User: The target is an archaeal MoaD/ThiS family protein.

Target sequence: MQARIVLKMPSGETRELIVKEYGKTIEDILVENNIAPDSVVILKDGKPIPVTEKINDGDSIIAIVAFSGG

Starting minibinder: SLTPDARLVFKPDPDDPSYAKVTAIRPDGTTLEGDGVRNPDGTRSAAFLNDDGKTISRFLLRPGRRPVVVTLPKAELDALQ

Backbone model:
């Protein structure tokens, strides 16, 4: 399995996270990477999705981080 | 572009209440339609294609916190996909 989450940081930096484990949610990946799930707007295909959505094989997800993690 | 003082009305999808249609009501009474979600911790977010057809405004709403709006060019978001 492989999916990607593109993080857009408040600094303007983008980072790519590759998800290889089956059964992970977006929230799981954010927490693993020290990004607070309540600071992020998650988009897939231009639409927001909840952080509790499971990540599917081939997904490309954008995570807009509104705040630095403090 | 939308500003943080717009009032958002969420209309949850009865089949999946984590998703909603959202109306943003500006202080002058004009509206814009978009899509939104609610997370289990009560955090909501919404996305709106602005009237220019070129930018997307995104709201992040945390309980007890000021709304945050981030506006980016749609082309920039499409390029990240």
């Amino acid at each position: 399995m492989q999916a990607r989450i593109v993080l857009k940081m408040p600094s303007g930096e983008t980072r790519e996270l590759i998800v290889k484990e089956y059964g992970k949610t977006i929230e799981d990946i954010l927490v693993e990477n020290n990004i607070a799930p309540d600071s992020v707007v998650i988009l897939k295909d231009g639409k927001p999705i909840p952080v509790t959505e499971k990540i599917n094989d081939g997904d490309s997800i954008i995570a807009i981080v509104a705040f630095s993690g403090g | 572009s939308l500003t943080p003082d717009a009032r958002l009305v969420f209309k949850p999808d009865p089949d999946d209440p984590s998703y909603a249609k959202v109306t943003a009501i500006r202080p002058d009474g004009t509206t814009l339609e978009g899509d939104g979600v609610r997370n289990p911790d009560g955090t909501r977010s919404a996305a709106f294609l602005n009237d220019d057809g070129k930018t997307i405004s995104r709201f992040l709403l945390r309980p007890g916190r000021r709304p945050v709006v981030v506006t980016l060019p749609k082309a920039e978001l499409d390029a990240l996909q």

All structures and binding effects here are a prediction model's plausible guesses, not measurements.

With binder Phe59 to Val, is binding tightened or loosened?

Expert: Seemingly neither, in the prediction. Both side chains only graze the target's Val41, so the ring probably adds little there. The starting design remains the incumbent.

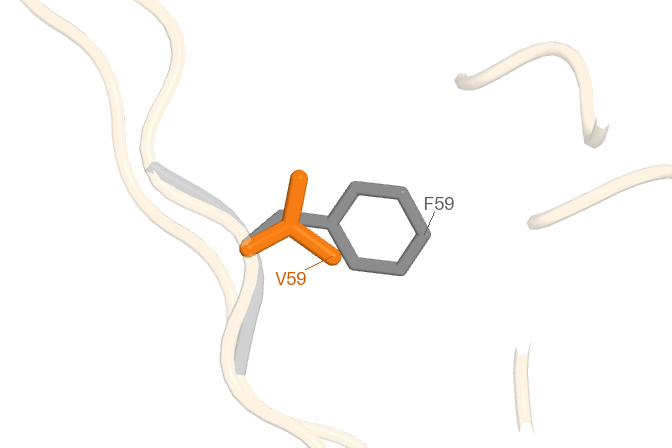
Phe59 to Val, with the old side chain gray, the new one orange, and no target residue (otherwise blue) near enough to draw. Here and below, any dashes link polar atoms that lie close in one sampled model; the text follows the consensus of the predictions, so the two can differ.

User: Does Gly36 to Met leave binding unchanged?

Expert: No, predicted binding drops sharply. Gly36, on the binder's third strand, brushes the target's Pro48, while the Met version cannot be placed reliably on the target. There may be no room for a long side chain.

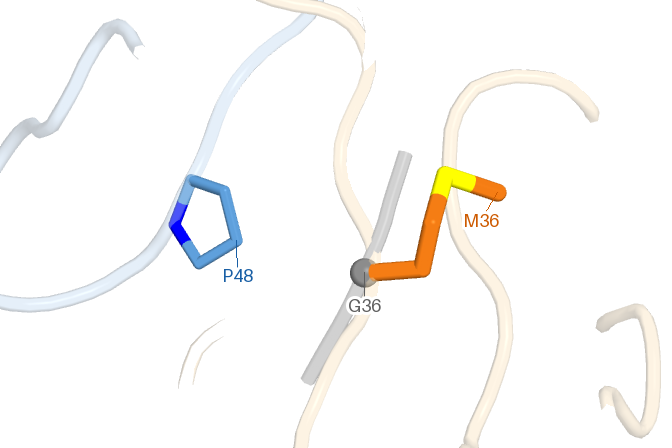
Gly36 to Met, overlaid on the incumbent's pose, beside target Pro48.

User: Is Asp41 to Ser, together with Phe59 to Val, an upgrade?

Expert: Yes, a predicted upgrade, and both edits enter the incumbent. The binder's loop residue Asp41 puts a negative charge near the target's Asp38. Ser hydrogen-bonds to that aspartate instead, and binder Thr43 gains a bond to it too. Since Phe59 to Val is neutral alone, the serine probably deserves the credit.

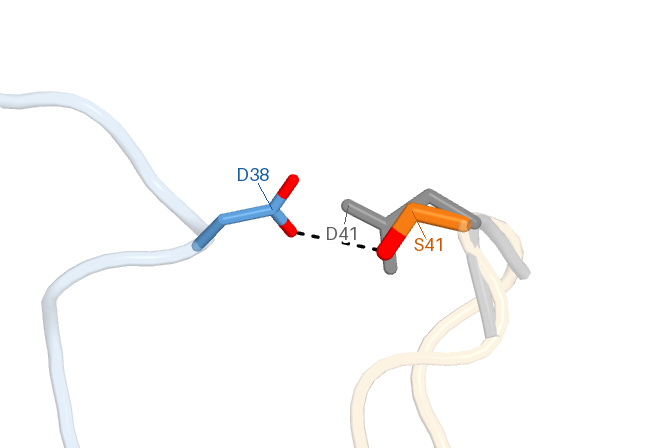
Asp41 to Ser beside target Asp38.

User: With Thr43 to Lys, is binding tightened or loosened?

Expert: Loosened, by the look of the prediction. Lys, on the fourth strand, still rests against the target's Asp38, but the hydrogen bonds from binder positions 43 and 41 both disappear. An opposite charge apparently cannot replace those small hydroxyl contacts.

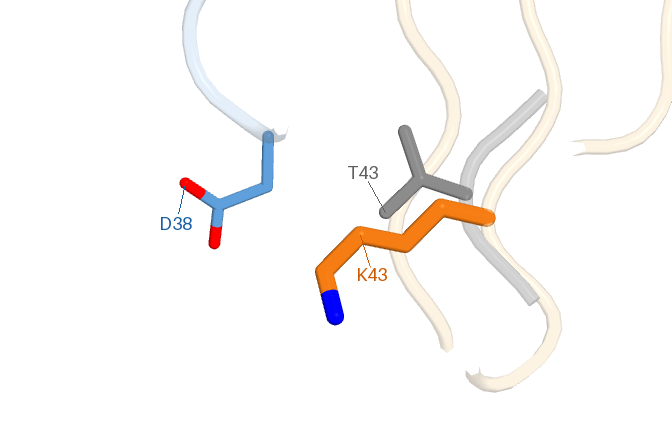
Thr43 to Lys beside target Asp38.

User: Do Gly36 to Ala and Arg62 to Glu leave binding unchanged?

Expert: No, computed binding goes down. The binder's loop residue Arg62 lies against target Asp38 and Phe67, whereas Glu only skims Asp38, which may repel it. Ala36 still brushes target Pro48, while binder Tyr19 loses contact with target Ile49. Either edit could be responsible.

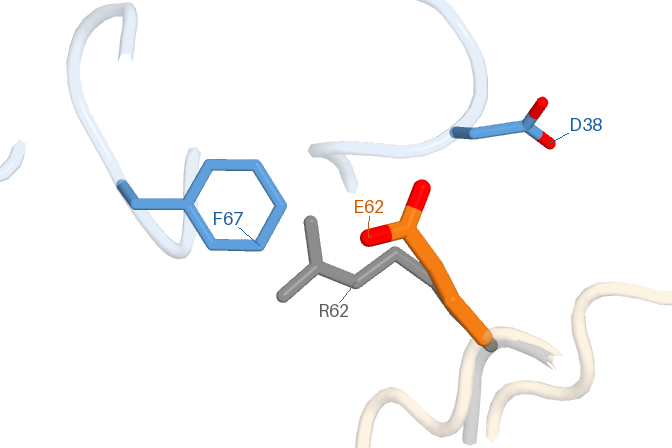
Arg62 to Glu with target Asp38 and Phe67.

User: Is Tyr19 to Asn an upgrade?

Expert: No, a predicted downgrade. Tyr19, on the second strand, covers the target's Ile49 and Pro50 and hydrogen-bonds to its Glu53. Asn keeps no lasting contact, presumably because it lacks the ring's reach and surface.

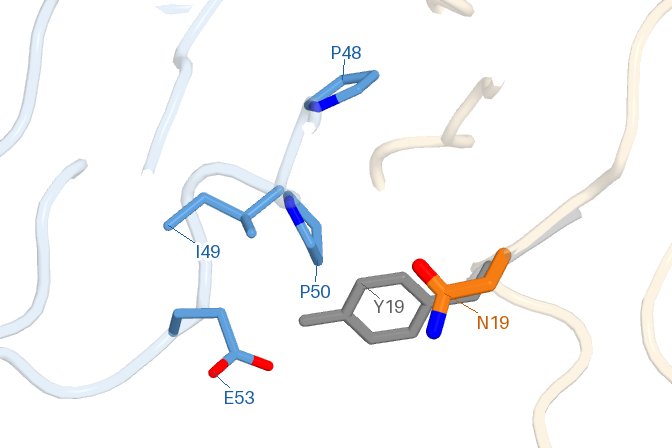
Tyr19 to Asn with target Pro48, Ile49, Pro50 and Glu53.

User: With Leu72 to Arg, is binding tightened or loosened?

Expert: Tightened, as modelled, making this design the incumbent. Leu72, on the sixth strand, leans on the target's Lys8, but Arg finds no stable partner. Binder Leu77 picks up target Leu43, while binder Arg58 eases off target Val41 and Leu43. These contacts do not readily explain the gain.

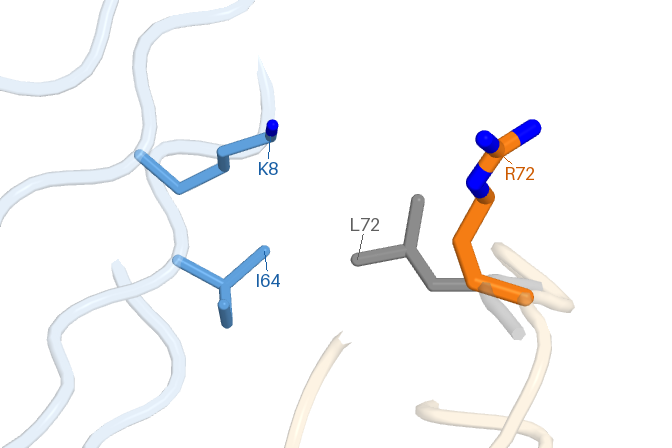
Leu72 to Arg with target Lys8 and Ile64.

User: Does Arg58 to Asn leave binding unchanged?

Expert: No, predicted binding rises greatly, and the edit joins the incumbent. Arg58, on the fifth strand, only grazes the target's Leu43 and Ile64, whereas Asn sits against its Val41. Binder Leu60 and Val68 now reach target Ala66, and binder Val70 reaches target Ile64, although Leu77 gives up its Leu43 contact. Removing a long, charged side chain plausibly lets the sheet settle onto this hydrophobic patch.

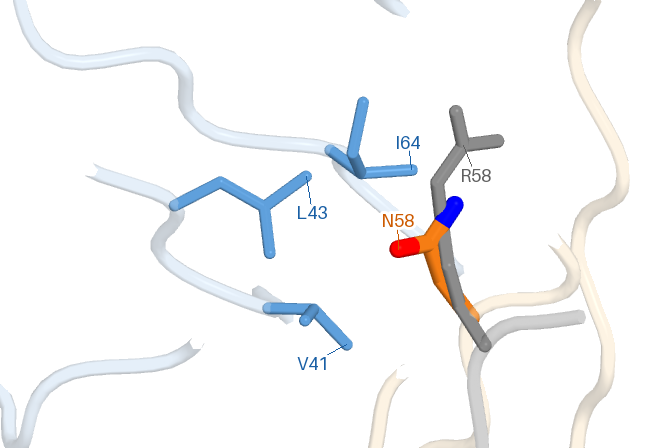
Arg58 to Asn with target Val41, Leu43 and Ile64.

User: Is Ser45 to Ala plus Leu80 to Met an upgrade?

Expert: No, more of a sidegrade in the prediction. On the fourth strand, Ala meets the target's Val41 as Ser does. In the binder's helix, Met keeps Leu's contacts with target Val6, Lys8 and Ile62 and the backbone hydrogen bond to target Arg4, losing one to target Ser60.

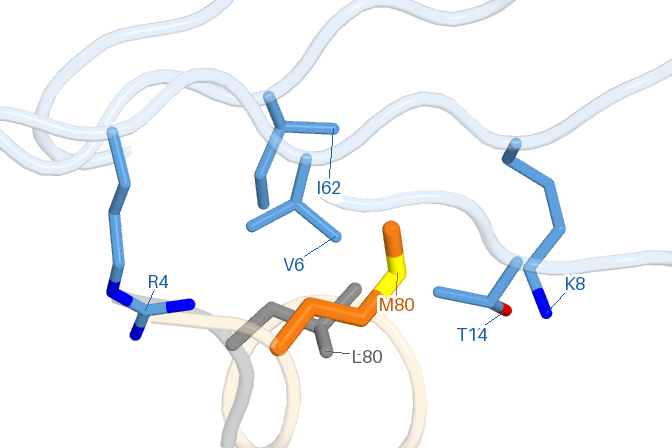
Leu80 to Met with target Arg4, Val6, Lys8, Thr14 and Ile62.

User: With Ser45 to Ala and Val68 to Ile, is binding tightened or loosened?

Expert: Seemingly neither, as computed. Ala45 stays against the target's Val41. Ile68, on the sixth strand, keeps target Ala66 and adds Phe67 beside it, but the extra contact brings no evident benefit.

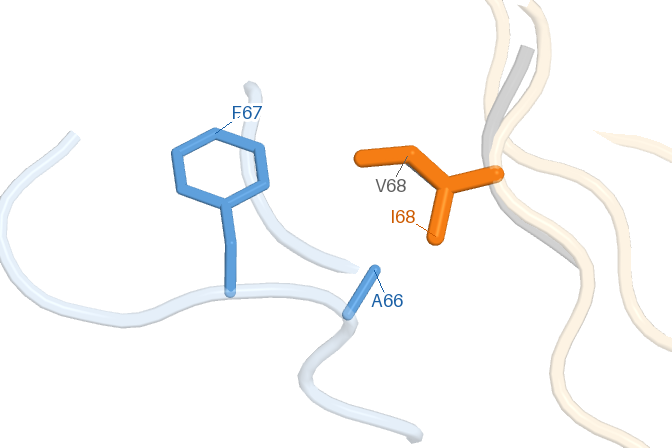
Val68 to Ile with target Ala66 and Phe67.

User: Does Leu80 to Met alone leave binding unchanged?

Expert: Yes, predicted binding is essentially unchanged. Both hydrophobic side chains cover the target's Val6, Lys8 and Ile62. The backbone bond to target Ser60 goes again, suggesting that it is dispensable.

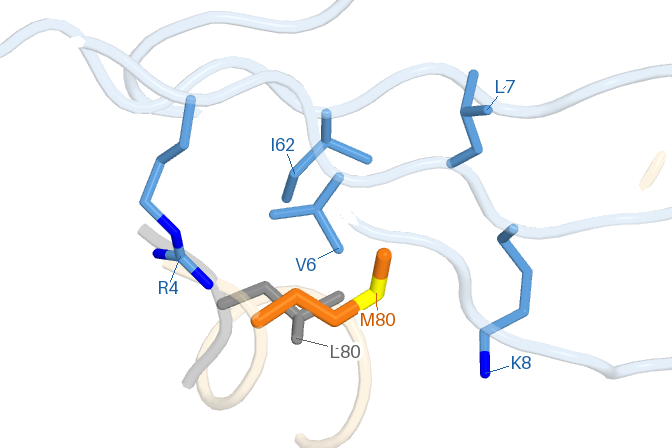
Leu80 to Met with target Arg4, Val6, Leu7, Lys8 and Ile62.

User: Is Ala20 to Ser with Leu80 to Met an upgrade?

Expert: No, a modelled sidegrade. Neither Ala nor Ser at this second-strand position holds a contact with the target, and Met80 behaves as it does alone.

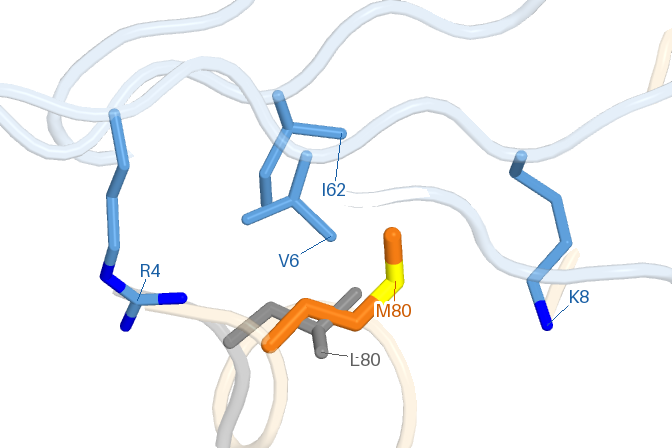
Leu80 to Met with target Arg4, Val6, Lys8 and Ile62.

User: With Ser45 to Ala alone, is binding tightened or loosened?

Expert: Neither, judging by the prediction. Both small residues touch the target's Val41, so the hydroxyl appears unnecessary. Elsewhere, binder Asn58 gains target Ile64, and binder Leu80 loses its bond to target Ser60.

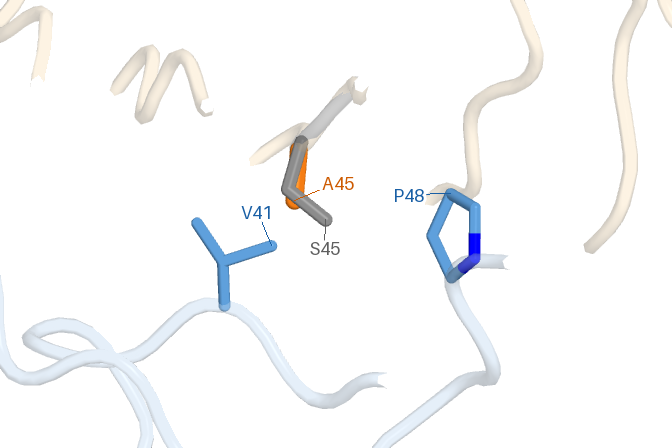
Ser45 to Ala with target Val41 and Pro48.

User: Does Val68 to Ile alone leave binding unchanged?

Expert: Yes, expected binding stays about level. Ile again extends from the target's Ala66 to its Phe67. Binder Leu60 already touches that ring, which may be why more coverage adds little.

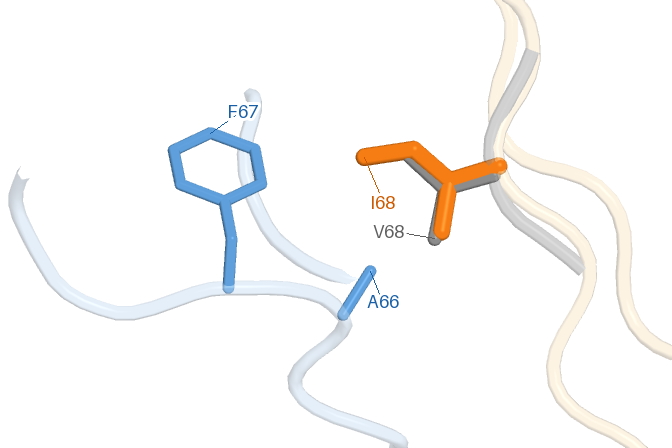
Val68 to Ile beside target Ala66 and Phe67.

User: Is Leu60 to Tyr an upgrade?

Expert: No, a large predicted downgrade. Leu60, on the fifth strand, nestles among the target's Ser39, Val41, Ala66 and Phe67. Tyr keeps these, adds target Val40 and hydrogen-bonds to the backbone of target Ile64. However, binder Thr43, Val68 and Val70 lose their respective contacts with target Asp38, Ala66 and Ile64. The bulky ring probably props the surrounding sheet away.

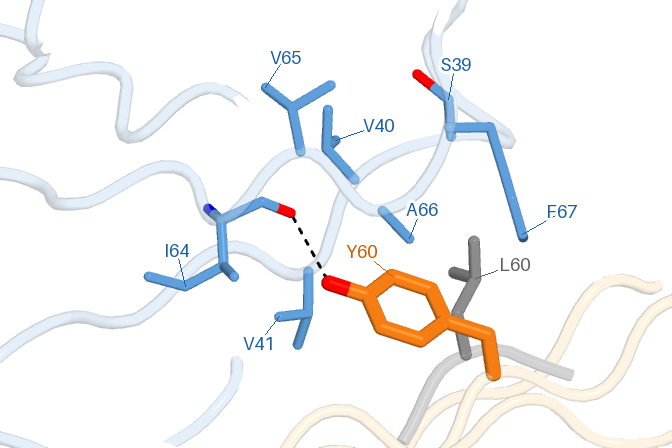
Leu60 to Tyr with target Ser39, Val40, Val41, Ile64, Val65, Ala66 and Phe67.

User: With Ser18 to Ala and Ser45 to Ala, is binding tightened or loosened?

Expert: Seemingly neither, as modelled. The binder's loop position 18 only skims target Pro50 with either side chain, and Ala45 preserves the contact with target Val41.

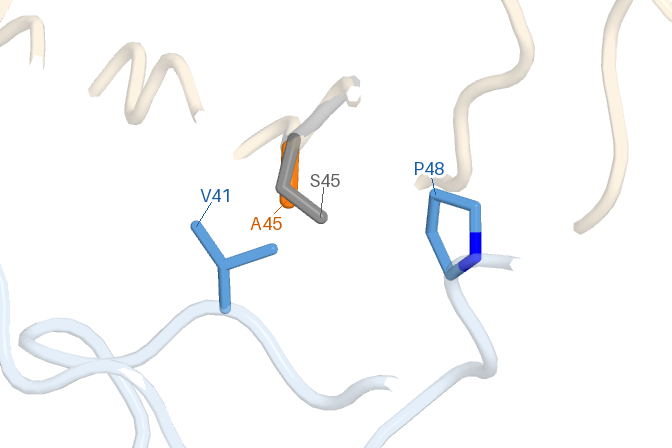
Ser45 to Ala beside target Val41 and Pro48.

User: Which design comes out best, and what does this target want?

Expert: The incumbent carrying Asp41 to Ser, Arg58 to Asn, Phe59 to Val and Leu72 to Arg is predicted to bind far better than the start, with a confidently modelled interface.

Its sequence: SLTPDARLVFKPDPDDPSYAKVTAIRPDGTTLEGDGVRNPSGTRSAAFLNDDGKTISNVLLRPGRRPVVVTRPKAELDALQ

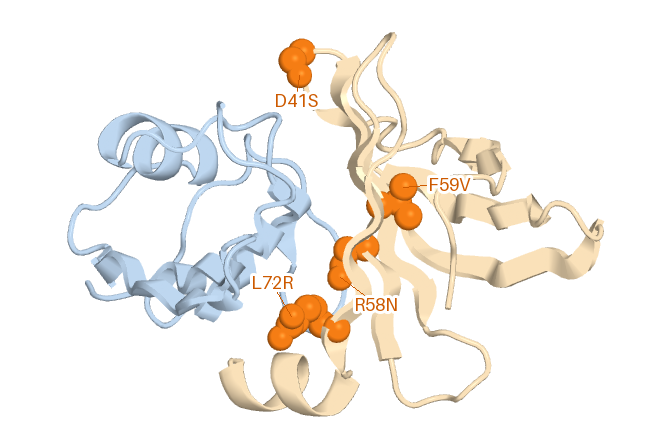
The final complex, with the target pale blue, the binder pale orange and the changed side chains as orange spheres.

The predictions favor a binder sheet lying close against the target's hydrophobic Val41, Ile64, Ala66 and Phe67. On the binder, that means Leu at 60, compact Asn at 58, Ser or Ala at 45, Val or Ile at 68, and Val at 70. Binder Tyr19 and Val37 cover the target's Ile49 and Pro50, and binder Asn39 bonds to the backbone of target Val51. The helix supplies Leu or Met at 80 for target Val6 and Ile62, plus Glu76 for a salt bridge to target Lys8. Near target Asp38, small hydroxyl residues are favored at binder positions 41 and 43. Arg is preferred to Leu at 72 for unclear reasons, given its like charge near target Lys8.

In the binder, the predictions argue against Asp at 41, Lys at 43, Arg at 58 and trading Tyr19 for Asn, and strongly against the bulk of Met at 36 or Tyr at 60.